# A minibinder against ribosomal protein uS19

The surface we are covering belongs to small ribosomal subunit protein uS19 from Sinorhizobium medicae. It is a patch of loops and helices, where prolines, valines and leucines lie alongside charged side chains. An 85-residue minibinder meets it mainly through its strands.

The target sequence: MARSVWKGPFVDGYLLKKAEKVREGGRNEVIKMWSRRSTILPQFVGLTFGVYNGNKHVPVSVSEEMVGHKFGEFAPTRTYYGHGADKKAKRK

The starting binder: DPIYYSFIKAKKGDKKIRILLSFVPKKGNGYVSATLIRIGKKVLRFERKIKKNLSKKEVEKIVDRIVEKIEKKYGKFEYEEIEIR

Predicted starting complex, target first:
């Protein structure tokens, strides 16, 4: 079934407000958030988000290469073995 | 009102090109557009307030004008990926 063709990027409004406030304040504080499905926008580059993974807020520093991806991609859940991490080599 | 973004990856010679825009509706009326442009090691960032609501077609025209301005200054790019959503 065809949903709205405008299934463009989703970004939770509270996240937009938090990011704007931090940017205007000039402080580089960690922005706690739960919106794993929100798309990373260009105005978020240079900010650090505490992305909830079901257990804790994983710090994610946004770079330009992350724009267009979802925040959740960078804060895996604890129960996942992760790609290439099975041997605990990822502790660097 | 919808959020739009543009995600353009390109190159010019060995220089990495990124043209990244978002369009976020403001309370009441209008949009705020955030722009990040990379030309190799040079990065430009700015925001603009837009006093009217935008359709997707209007957003596409704005993106086209920005790309045209950049190419006039830096030359034509070799586009690798273009997305406007």
């Amino acid at each position: 079934m065809a949903r709205s063709v405008w299934k463009g990027p989703f970004v939770d409004g509270y996240l937009l407000k938090k990011a704007e406030k931090v940017r205007e304040g000039g402080r580089n504080e960690v922005i706690k958030m739960w919106s794993r499905r929100s798309t990373i926008l260009p105005q978020f580059v240079g900010l650090t988000f505490g992305v909830y993974n079901g257990n804790k807020h994983v710090p994610v520093s946004v770079s330009e290469e992350m724009v267009g991806h979802k925040f959740g991609e960078f804060a895996p859940t604890r129960t996942y073995y992760g790609h290439g991490a099975d041997k605990k080599a990822k502790r660097k | 009102d919808p959020i739009y973004y543009s995600f353009i990856k390109a190159k010019k010679g060995d220089k990495k090109i990124r043209i990244l825009l978002s369009f976020v509706p403001k309370k009441g009326n209008g949009y705020v557009s955030a722009t990040l442009i990379r030309i190799g090691k040079k990065v430009l960032r700015f925001e603009r307030k837009i006093k009217k609501n935008l359709s997707k077609k209007e957003v596409e025209k704005i993106v086209d004008r920005i790309v045209e301005k950049i190419e006039k200054k830096y030359g034509k790019f070799e586009y690798e990926e273009i997305e406007i959503r």

All structures and binding effects here are computed, so experiments might tell a different story. Each round builds on the best design so far.

## The first three strands

Round 1 makes the substitution Y5H on the binder's first strand, and the predicted effect is strongly negative. Tyr5 rests against the target's Pro9 and Gly68, whereas with histidine the binder cannot be placed reliably. A more polar ring probably suits these loop residues poorly, and tyrosine stays.

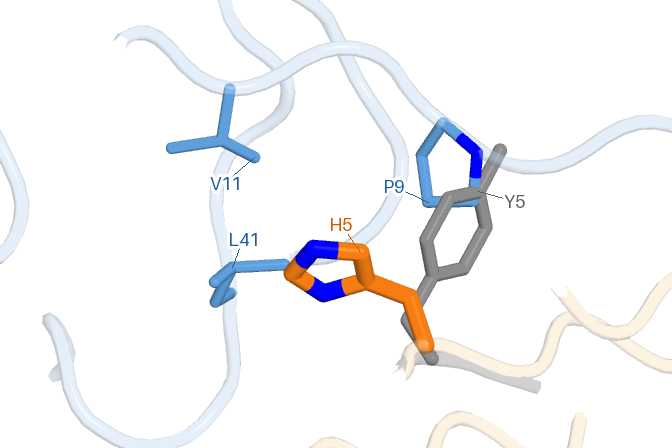
Y5H near target Pro9, Val11 and Leu41 (blue), with the old side chain gray, the new one orange and the old binder overlaid on the new pose. Throughout, dashed lines are the polar contacts of just the one model drawn; a bond that most other predictions lack is treated as absent in the text.

Round 2 pairs L21Q on strand two with A34Y on strand three, and the design is predicted to bind better. Position 21 only grazes target Pro42 either way, while Tyr34, like the alanine, lies against target Gln43. The ring may cover that surface more fully, but we cannot divide the credit. Both substitutions carry forward.

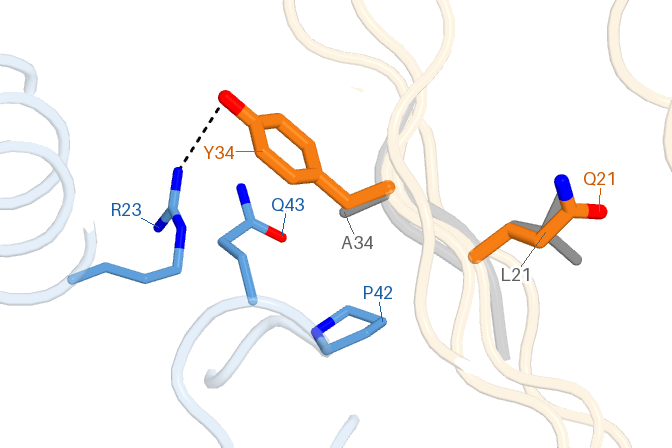
A34Y and L21Q with target Arg23, Pro42 and Gln43.

In round 3, K9Y and L36Y leave predicted binding essentially unchanged. On strand three, Tyr36 keeps leucine's contacts with target Val45 and Glu64 and adds a hydrogen bond to the glutamate. Position 9 brushes target Val67 instead of Glu65. The binder shifts and its Arg18 loses a salt bridge, so gains and losses may cancel. Neither substitution is kept.

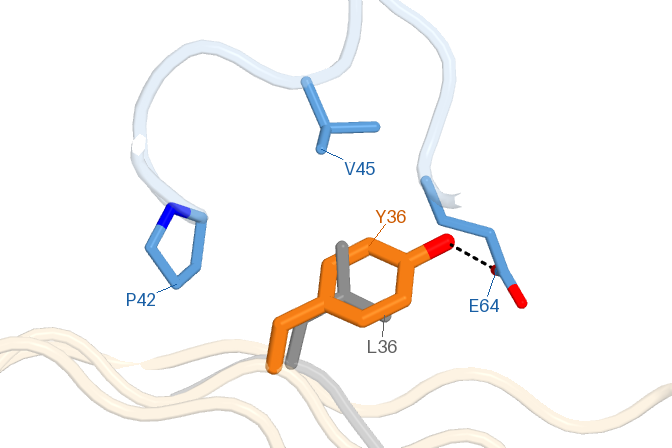
L36Y with target Pro42, Val45 and Glu64.

## Charged side chains around the patch

Round 4 tries R45F on strand four, and predicted binding is reduced. Binder Arg45 donates a hydrogen bond to the backbone of target Val45. Phenylalanine cannot, and its new packing against target Arg23 and Gln43 apparently fails to compensate.

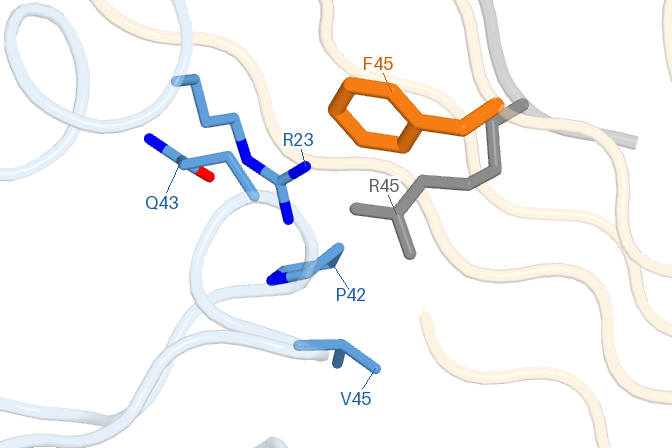
R45F with target Arg23, Pro42, Gln43 and Val45.

Round 5, K9H on strand one, is inferior by the score. Lysine lightly touches target Glu65, while histidine has no lasting partner. The binder's Lys16 and Arg18 also lose their salt bridges to Glu65, so the cost may be indirect.

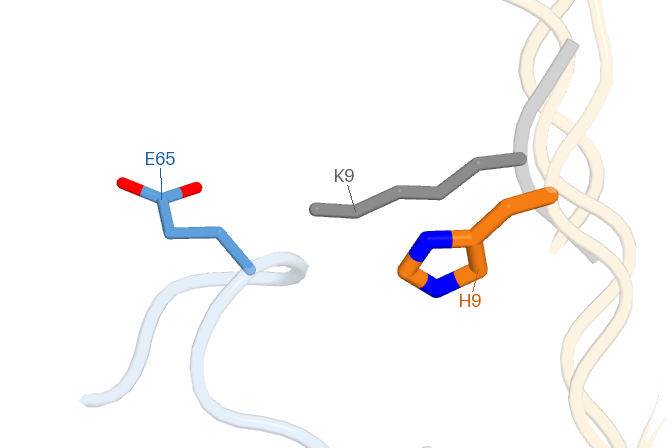
K9H with target Glu65.

Round 6 combines P2R and R38G, and is predicted to bind far worse. Position 2, in a loop, makes no stable contact before or after. On strand three, glycine gives up Arg38's packing and salt bridge with target Glu64, and the binder moves. That loss is the likelier cause, though it is not tested alone.

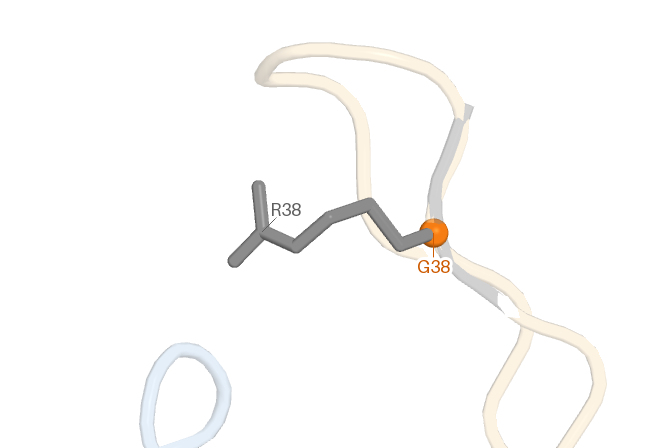
R38G, with the old binder overlaid on the new pose and no target residue near enough to draw.

Round 7 places V32K on strand three, and predicted binding is greatly improved. Valine has no steady partner, but lysine forms a salt bridge with Glu20 on a target helix. Its length and positive charge presumably let it engage an acid that valine cannot. This becomes the best design so far.

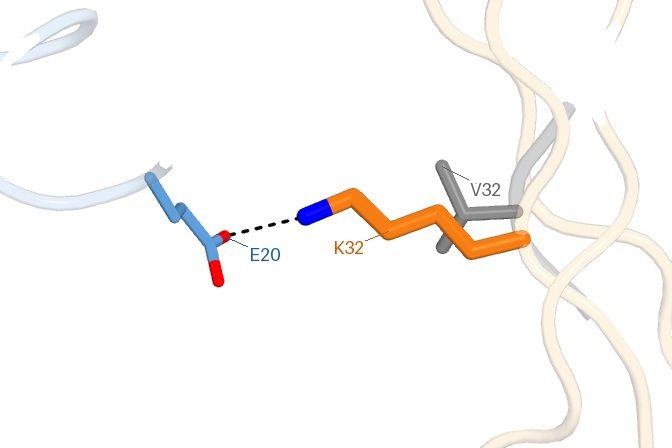
V32K with target Glu20.

## The target's Pro9 loop and glutamate pair

With Y5S and R18H in round 8, the predicted effect is strongly negative. Beforehand, Tyr5 covers target Pro9, Thr39 and Gly68, and Arg18 on strand two pairs with target Glu65. Afterwards, no dependable binding arrangement emerges. Serine lacks bulk and histidine is mostly uncharged, so either could be responsible.

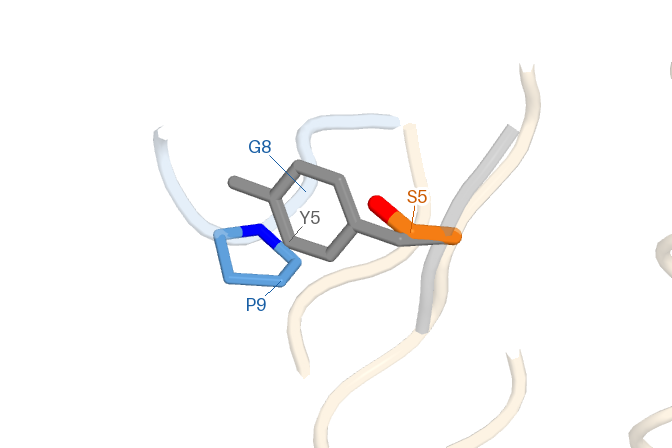
Y5S with target Gly8 and Pro9, the old binder overlaid on the new pose.

Round 9 makes K16M and Q21Y on strand two, which together are expected to reduce affinity sharply. Methionine loses lysine's faint contact with target Glu64 and Glu65, while position 21 still just skims target Pro42. Removing a positive charge near two acids may hurt, but such light contacts hardly explain so large a drop.

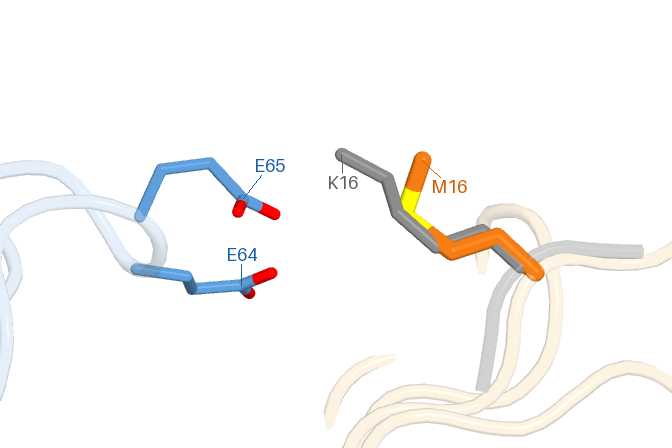
K16M with target Glu64 and Glu65.

Round 10 brings Y5L and R18K, and is slightly superior by the score. Leu5 keeps target Pro9 and exchanges Thr39 and Gly68 for Pro42 and Val67, nonpolar partners that should suit leucine. Lys18 bridges to both target Glu64 and Glu65, where arginine reaches only Glu65. Either change may supply the small gain, and both carry forward.

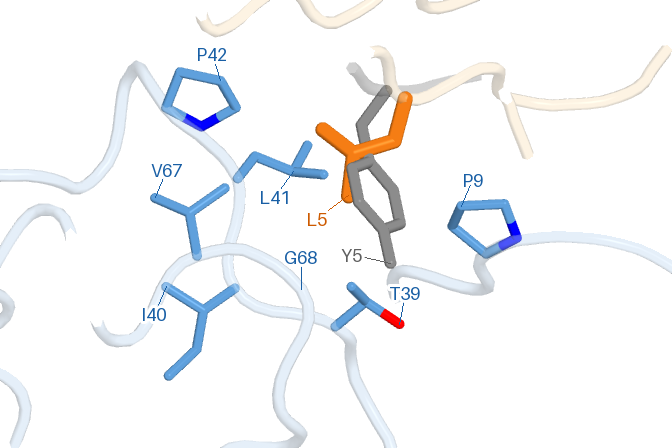
Y5L with target Pro9, Thr39, Pro42, Val67, Gly68 and their neighbors.

In round 11, R85L on strand five leaves predicted binding about the same. Both side chains lie against target Pro9, but only arginine hydrogen-bonds to the backbone of target Gly68. That bond seems dispensable, although with nothing gained, Arg85 stays.

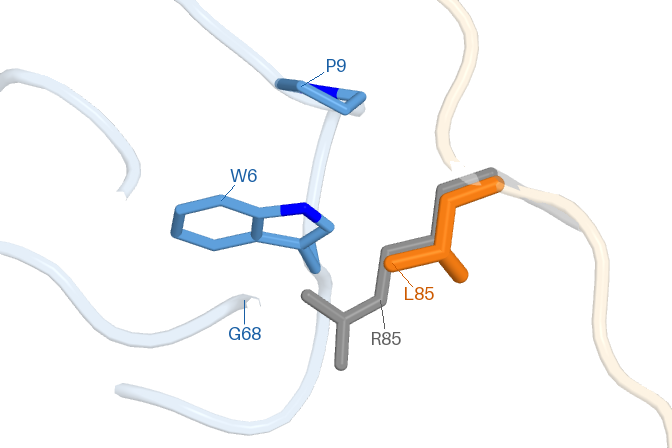
R85L with target Trp6, Pro9 and Gly68.

## Around the target's Pro42

Round 12 tries Y34G, and the design is predicted to bind worse. By now Tyr34 spans target Arg23, Pro42 and Gln43, whereas glycine scarcely reaches the latter two. Binder Leu5 and Val24 lose packing too. The ring probably provides useful coverage, and glycine may also loosen the strand.

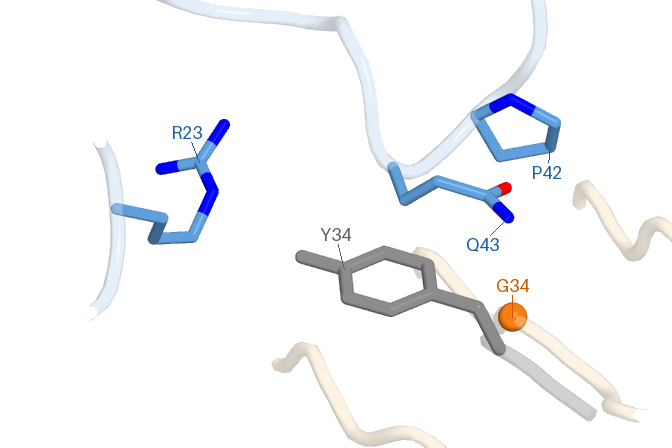
Y34G with target Arg23, Pro42 and Gln43.

Round 13 takes Q21Y alone, and the predicted effect is negative. Both residues merely graze target Pro42, so the direct contact offers no explanation. Elsewhere, binder Lys18, Ser22 and Tyr34 lose contacts, suggesting an indirect disturbance. This substitution may therefore account for part of the drop in round 9.

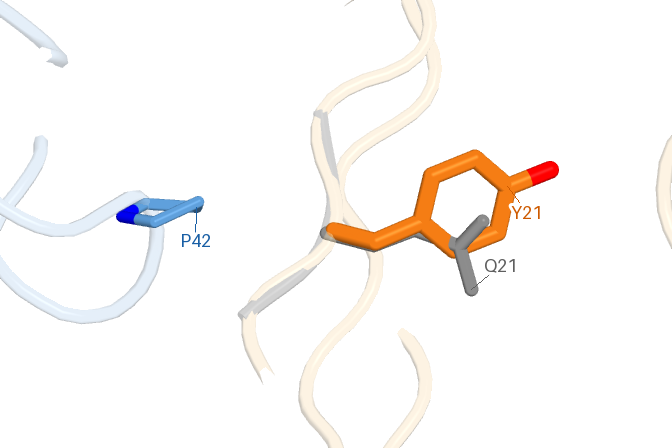
Q21Y with target Pro42.

Round 14 joins L5Q with R45Y, and predicted binding is greatly reduced. Gln5 keeps target Pro9 and hydrogen-bonds to the backbone of Ile40, but gives up Pro42 and Val67. Tyr45 leans on target Gln43 in place of arginine's backbone bond. Both exchanges plausibly hurt, and binder Lys18 loses its salt bridges as well.

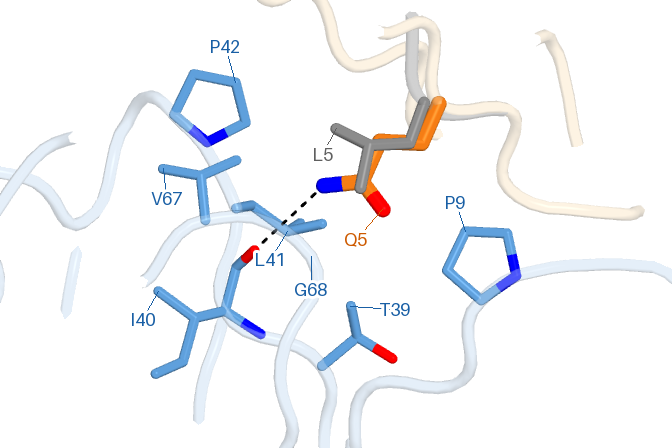
L5Q with target Pro9, Ile40, Pro42, Val67 and their neighbors.

## The target's Glu64 and Val45

Round 15 makes R38K, and the predicted effect is roughly neutral. Lysine reproduces arginine's packing and salt bridge with target Glu64, suggesting that either long, positive side chain serves. Binder Lys18 loses its bridges here too, so they may not be essential. We keep Arg38.

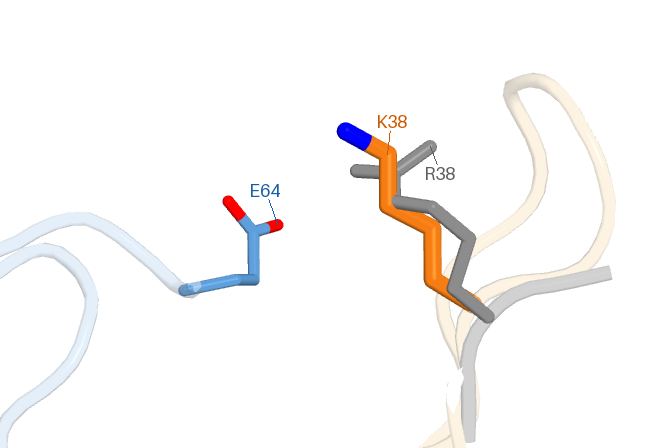
R38K with target Glu64.

In round 16, Q21L and R45L are expected to reduce affinity. The restored Leu21 sits at the fringe of target Pro42, just as glutamine does. Leu45 rests on target Arg23 and forfeits the bond to the backbone of target Val45. That looks the more consequential change, but this pair cannot establish it.

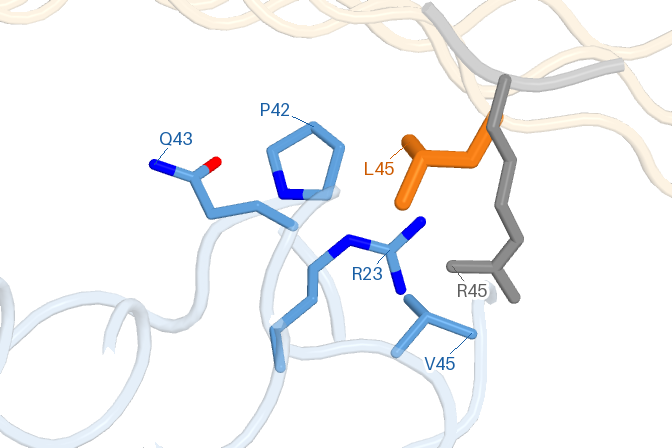
R45L with target Arg23, Pro42, Gln43 and Val45.

Round 17 isolates R45L, which is inferior by the score. The backbone hydrogen bond disappears, and leucine only brushes target Arg23 and Pro42. So this substitution is enough to lower predicted binding, and as with phenylalanine, the missing bond is a likely reason.

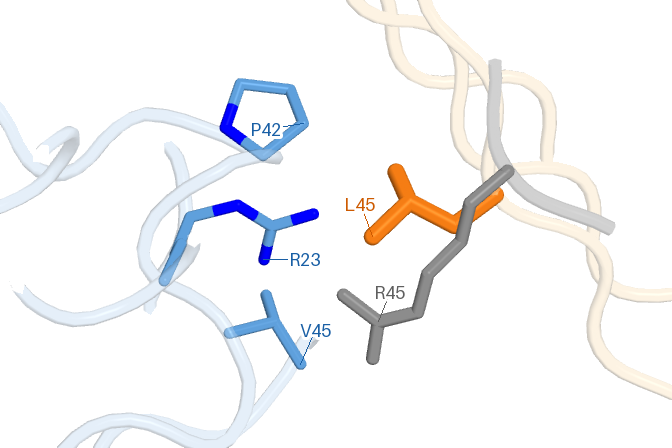
R45L with target Arg23, Pro42 and Val45.

## The whole interface

The best design overall comes from round 10. It carries Y5L, R18K, L21Q, V32K and A34Y, and is predicted to bind far better than the start, with a confidently modelled interface.

Its sequence: DPIYLSFIKAKKGDKKIKILQSFVPKKGNGYKSYTLIRIGKKVLRFERKIKKNLSKKEVEKIVDRIVEKIEKKYGKFEYEEIEIR

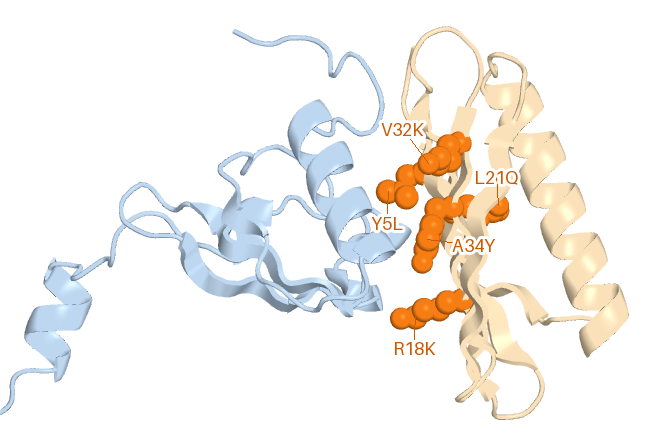
The final complex, with the target pale blue, the binder pale orange and side chains that differ from the start as orange spheres.

So what does this target want? The predictions favor nonpolar packing surrounded by matched charges. Binder position 5 suits leucine or tyrosine against target Pro9, and position 34 suits a large side chain such as tyrosine over target Arg23, Pro42 and Gln43. The binder's Phe7, Leu20 and Ser22 also contact the patch, though they are never varied.

Around that packing, the clearest predicted gain comes from binder Lys32 facing target Glu20. The predictions also favor arginine or lysine at binder positions 18 and 38, opposite target Glu64 and Glu65, and binder Arg45 reaching the backbone of target Val45.

In the binder, they disfavor histidine at 5 or 9, tyrosine at 21, glycine at 34 and hydrophobic replacements at 45. Serine or glutamine at 5 and glycine at 38 also look unfavorable, though that evidence comes only from paired substitutions.